# Shaping a minibinder against the Ig-like domain of alpha-protein kinase 2

The target is an Ig-like domain of mouse alpha-protein kinase 2, and the binder is a 94-residue minibinder.

Target sequence: PERRTLCFLSTLLSQKVPEKSDVVLRCMIAGQPKPEVTWYKNGQAIDLGGTVSSYEFFENQYIHLLHLSCCTQSDAAVYQVSARNCVGMICCSASLEVQ

Starting binder: GKVYSGNGNVLIKNGKKIPISEIKSEDDLPEKGDIVRATIDDEKRDYEILDVKIKKFKIKSGKYTMYAFQLTVRDIDNPDDEDKEIISDSLIKN

The site lies across several target strands and their neighboring loops. It offers nonpolar residues such as L9, V24, M28, I63 and L65, the rings of Y55, F57, F58 and H67, and the charges of D22 and R26.

No experiment stands behind the structures or binding outcomes here; all are computed predictions. Each step is compared with the parent sequence, meaning the best design so far, and its replacements carry forward only if it improves on that design.

## The loop at 59 and the contact strands

Q: How would you describe the impact of I59S on binding?

A: Strongly negative, by prediction. Binder I59 sits in a loop and rests against target Y55, L65 and H67. With serine there, no reliable binding arrangement emerges. This particular parent sequence probably depends on nonpolar contact that a small polar side chain cannot supply.

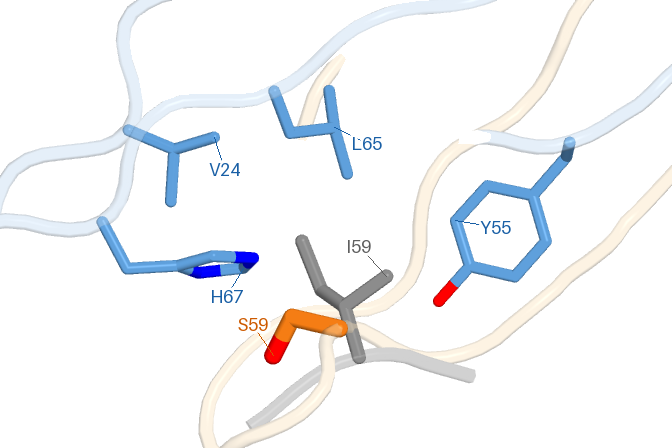
I59S laid onto the earlier pose near target Y55, L65 and H67, with the old side chain gray, the new one orange and target residues blue. In every panel, a dashed line is a polar contact in that particular model; the discussion ignores those that don't recur across predictions.

Q: Is binding gained or reduced with K53W?

A: Reduced, in the model. Lysine at this strand position lies against target F58, and tryptophan does too. Elsewhere, binder K55, I87 and D89 lose contact with target F58, F57 and M28, respectively. The bulky ring may disturb the wider fit without finding a new partner.

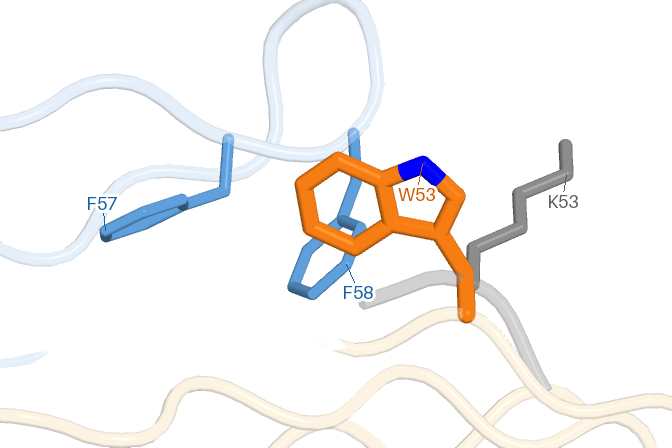
K53W beside target F57 and F58, with the old binder laid onto the new pose.

Q: Would you keep the variant with S5A, F69I, I87L and D89E, or drop it?

A: Drop it; predicted binding suffers badly, and the binder cannot be placed with confidence. In the parent sequence, S5 hydrogen-bonds to the backbone of target L9, I87 touches target L9, M28 and F57, and D89 forms a salt bridge with target R26. Binder F69 has no steady contact. Even conservative replacements alter shape and reach, but none can be singled out here.

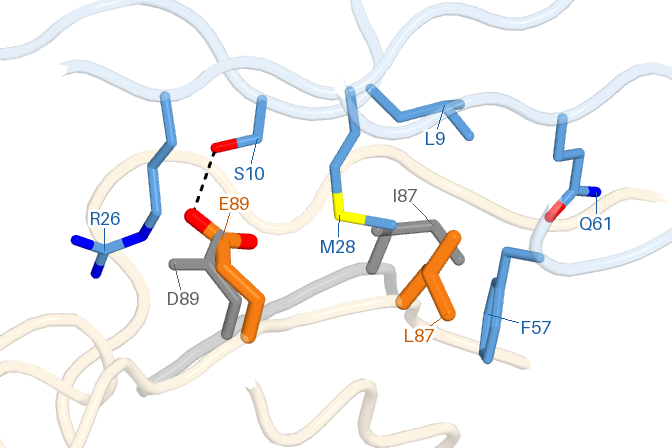
I87L and D89E near target L9, R26, M28 and F57.

Q: Could you tell me whether S5E, N7D and K53P together tend to improve or spoil binding?

A: They are predicted to spoil it. Binder D7 gains a salt bridge with target R26 but gives up the asparagine's hydrogen bonds to target T11. Binder E5 touches target L9 without the old backbone bond, P53 leaves target F58, and I87 loses target L9 and F57. Proline generally suits strands poorly, though its share of the harm is unknown.

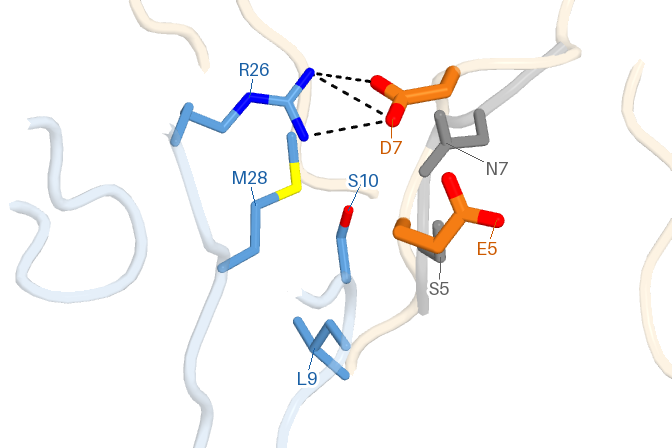
N7D and S5E near target L9, S10 and R26, with the old binder laid onto the new pose.

Q: What impact do G6F, K58M and L91D have on binding?

A: A negative one, as computed. Binder L91 covers target V24, whereas aspartate makes no lasting contact, plausibly because a charge is a poor partner for valine. Binder F6 finds no steady partner, position 58 still only grazes target Y55, and I87 loses target L9. The replacements' separate effects remain unresolved.

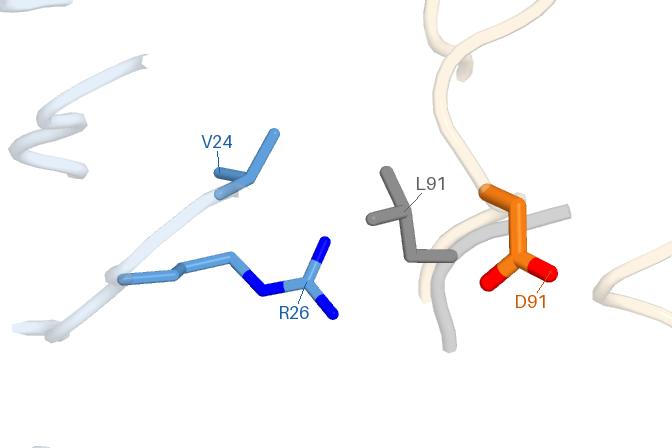
L91D beside target V24 and R26.

Q: Is binding gained or reduced with N7H, A68W and D89Q?

A: Greatly reduced, by prediction, with no dependable pose. In the parent sequence, N7 hydrogen-bonds to target T11, A68 sits against target F57, and D89 pairs with target R26. Tryptophan may overcrowd the alanine's space, and neutral glutamine cannot preserve a salt bridge.

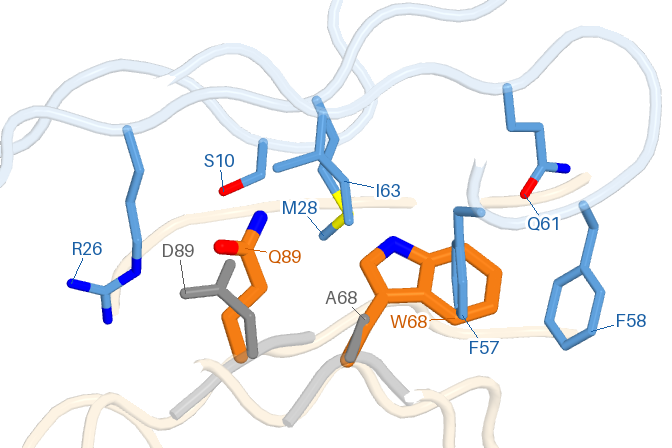
D89Q and A68W laid onto the earlier pose near target R26, M28, F57 and F58.

## The target loop around F58 and the adjoining sheet

Q: Would you keep the K55E variant or drop it?

A: Keep it; modelled binding improves. Like lysine, glutamate at this strand position lies along target F57 and F58, but it adds a hydrogen bond to the F58 backbone. A carboxylate can accept a bond from a backbone NH, which lysine's amine cannot, and this likely explains the gain. Binder S5 also gains packing against target L9, while D89 loses packing against target R26 but retains the salt bridge. K55E joins the parent sequence.

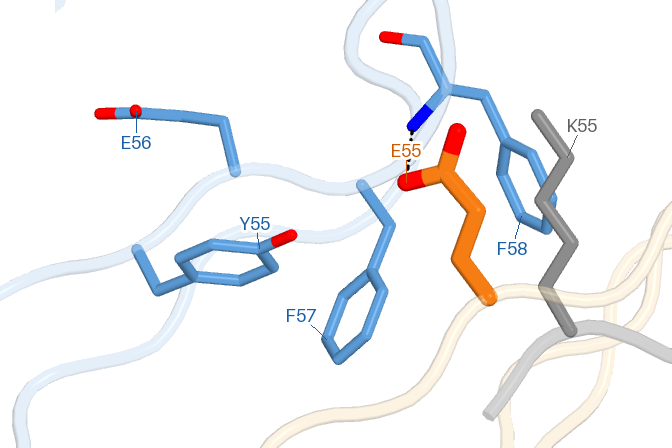
K55E beside target Y55, E56, F57 and F58.

Q: Do E55L, I59V, I87P and D89N tend to improve or spoil binding?

A: They are expected to spoil it severely, and no credible complex results. Leucine cannot make the side-chain bond to target F58, and asparagine removes the charge facing target R26. Valine shortens the side chain touching target H67, while proline interrupts a strand where binder I87 now meets target M28, Y62 and I63. Any of these could contribute.

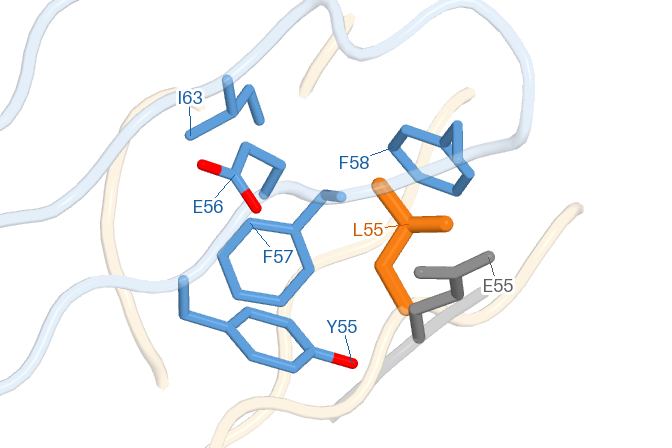
E55L laid onto the earlier pose near target Y55, F57 and F58.

Q: How would you describe the impact of S88A?

A: Negative, according to the prediction. Serine and alanine at this strand position both just brush target M28 and I63, so the contacts do not explain the decline.

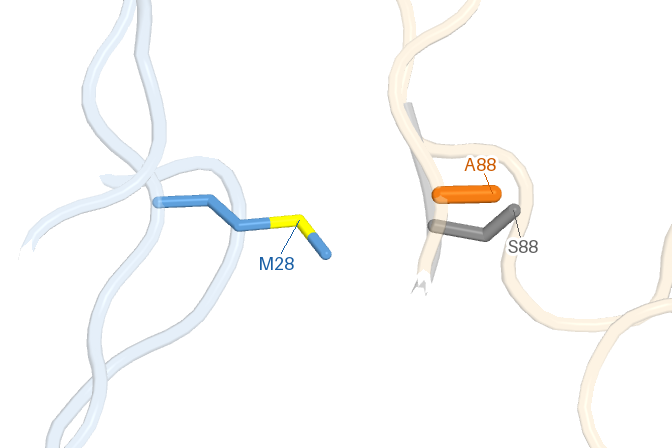
S88A beside target M28.

Q: Is binding gained or reduced with E55V, M66F, S88M and D89K?

A: Sharply reduced in the model, which finds no convincing placement. Valine cannot keep the bond to the target F58 backbone, and lysine puts a positive charge where binder D89 pairs with target R26. Binder M66, against target F57 and L65, and the peripheral S88 both become bulkier. Repulsion and crowding are plausible causes.

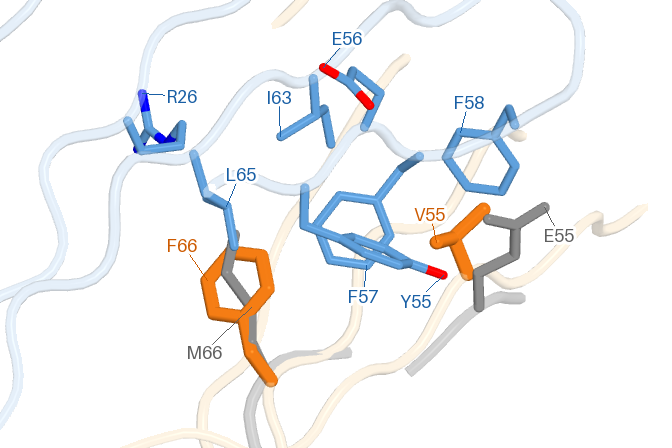
E55V and M66F laid onto the earlier pose near target F57, F58 and L65.

## Around target S10, R26 and M28

Q: Would you keep or drop the variant with N7D, M66H and I86V?

A: Keep it; predicted binding improves. Binder N7, in a loop, by now only skims target R26 and M28, whereas D7 hydrogen-bonds to target S10 and forms a salt bridge with R26. Binder H66 retains methionine's contacts with target F57 and L65, position 86 still has no steady partner, and S61 gains a hydrogen bond to target D22. The aspartate is an appealing explanation, but it is not tested alone and also appears in an earlier losing combination. All three replacements enter the parent sequence.

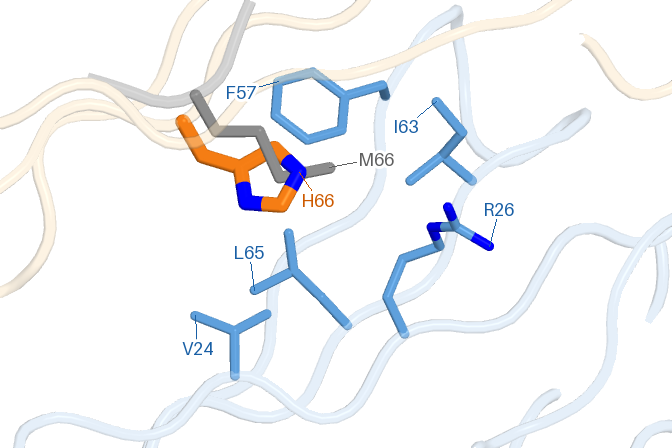
M66H near target F57, I63 and L65.

Q: Could you let me know whether D7Q, E55N and Y64R improve or spoil binding?

A: They spoil it badly, as computed. Binder Q7 loses the bonds to target S10 and R26, and N55 leaves target F57 and F58, scarcely reaching N60. The binder shifts, its own F57 parting from target Y55 and F57, and its S61 from target D22. Binder R64 gains a salt bridge with D22, which apparently cannot offset these losses.

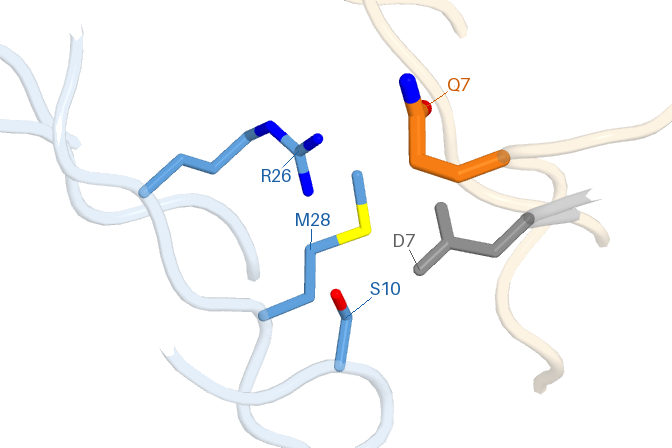
D7Q near target S10, R26 and M28.

Q: What is the impact of S88A on the current parent sequence?

A: Positive, by prediction, so A88 carries forward. Either residue again makes only glancing contact with target M28 and I63, leaving the gain unexplained. The same replacement loses before N7D, M66H and I86V arrive, so its effect may depend on the surrounding sequence.

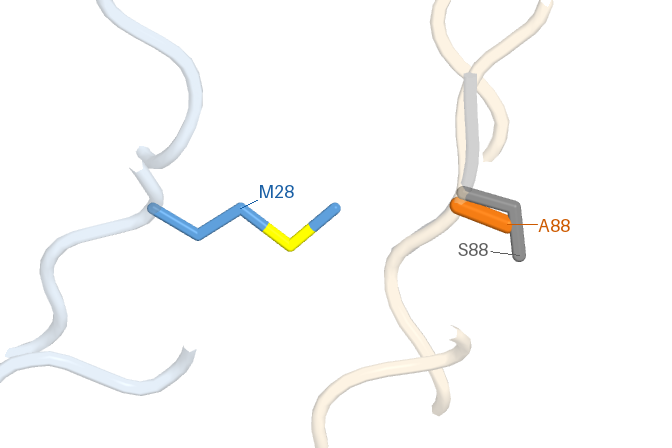
S88A next to target M28.

Q: Is binding gained or reduced with D7K, E55N, Y64A and I87R?

A: Predicted binding is much reduced, with no trustworthy pose. In the parent sequence, E55 now hydrogen-bonds to the backbone of target F58, E59 and N60, a network asparagine may be too short to keep. Lysine reverses the charge facing target R26, and arginine brings a charge to the patch of target M28, Y62 and I63. Binder Y64 has only a faint contact with target D22 to lose.

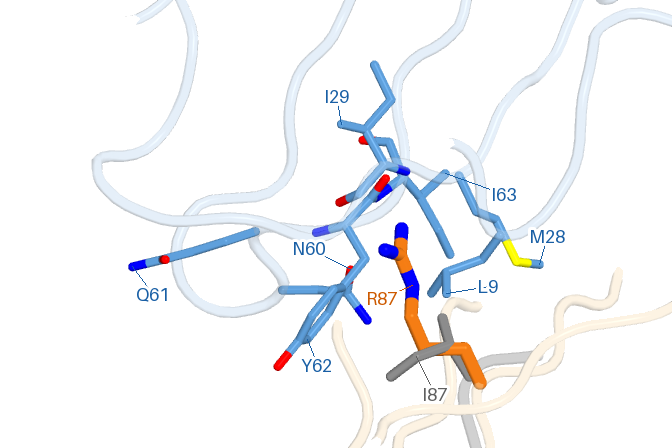
I87R laid onto the earlier pose near target M28, Y62 and I63.

## The patch at target Y55, L65 and H67

Q: Would you keep or drop the variant with I59S, Q70N and L91T?

A: Either way; modelled binding hardly shifts, so the parent sequence stays. Binder S59 loosens the contact with target H67, N70 loses a marginal touch on target Y62, and position 91 still grazes target V24. Meanwhile, binder Y64 settles against target H67, and H66 meets target Y55 and hydrogen-bonds to H67. Binder H66 loses target F57, and D89 loses target I63. The new contacts may explain why I59S is tolerated here, unlike in the first step.

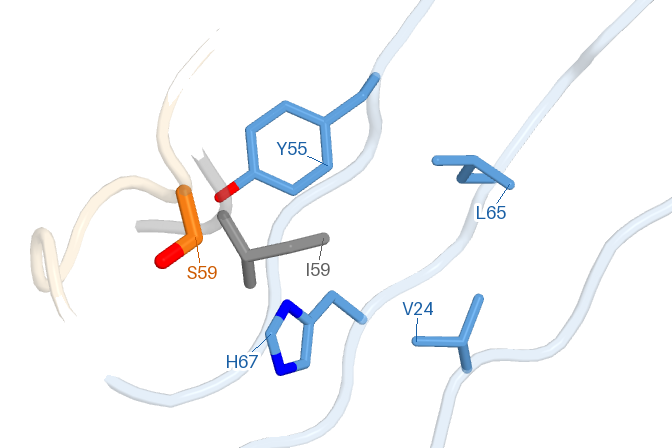
I59S near target V24, Y55, L65 and H67.

Q: Do F57I, I59S, Q70T and L91T tend to improve or spoil binding?

A: They are predicted to improve it, and all four carry forward. Binder I57 keeps target Y55 and F57 but releases L65, T91 rests on target V24, and T70 brushes target N60. Binder Y64, H66 and D89 change contacts as in the previous step. The two variants differ only at positions 57 and 70, which points to I57, T70 or both. Their branched side chains generally suit strands.

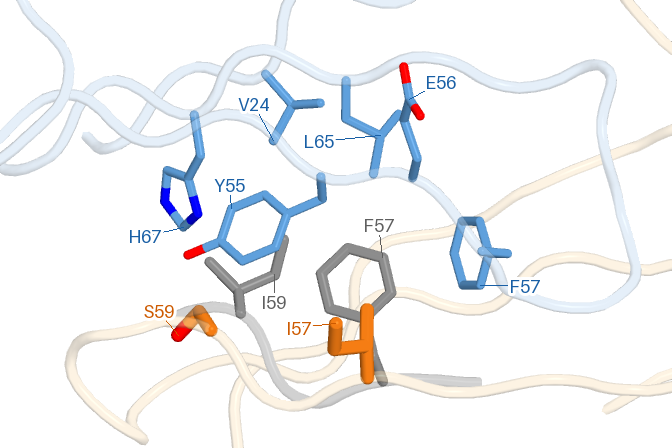
F57I and I59S near target Y55, F57, L65 and H67.

Q: How would you describe the impact of E55Y, I57T and H66Y?

A: Negative, in the prediction. Binder Y55 still touches target F57 and E59 but lacks glutamate's backbone bonds. Binder T57 loses target Y55, and T91 loses target V24. New contacts from binder Y66 to target F57, Y64 to target D22 and D89 to target I63 seem insufficient to compensate.

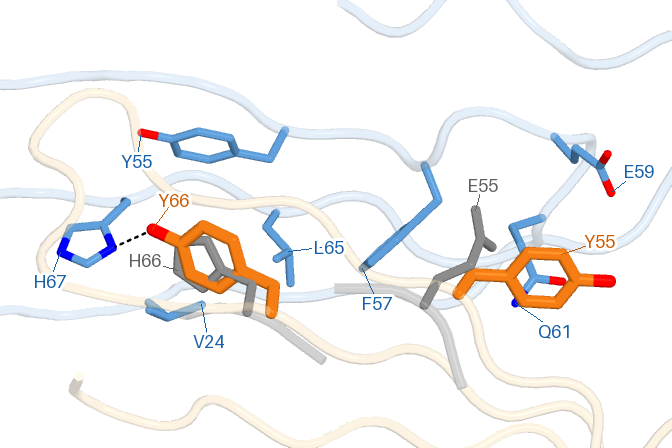
H66Y and E55Y near target Y55, F57, E59, L65 and H67.

## The whole interface

The best design carries N7D, K55E, F57I, I59S, M66H, Q70T, I86V, S88A and L91T. It is predicted to bind far better than the start, with a confidently modelled interface.

Final binder: GKVYSGDGNVLIKNGKKIPISEIKSEDDLPEKGDIVRATIDDEKRDYEILDVKIEKIKSKSGKYTHYAFTLTVRDIDNPDDEDKEVIADSTIKN

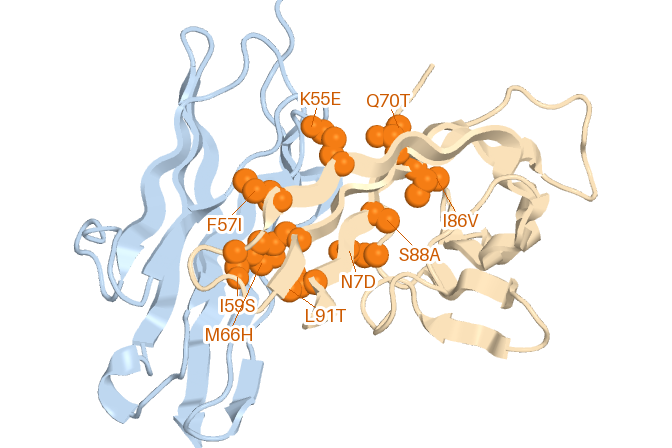
The final complex, with the target pale blue, the binder pale orange and side chains that differ from the start as orange spheres.

The predictions favor acidic side chains at binder positions 55, 7 and 89. E55 bonds to the target backbone from F58 to N60 and has the clearest support, since it helps on its own. D7 and D89 both pair with target R26, though their evidence comes from combined replacements.

They also favor moderate-sized nonpolar side chains, with binder I87 on target M28, Y62 and I63, and I57 on target Y55 and F57. Small binder A68 fits against target F57 and N60, T91 covers target V24, and the rings of Y64 and H66 meet target H67. Serine at 59 is tolerated only in variants that have those ring contacts.

Binder changes to avoid include tryptophan at 53 and, on evidence from combinations, loss or reversal of the acidic charges, bulk at 68, proline in contact strands, and charge at 87 or 91. As S88A and I59S suggest, a replacement is best judged in the sequence that will carry it.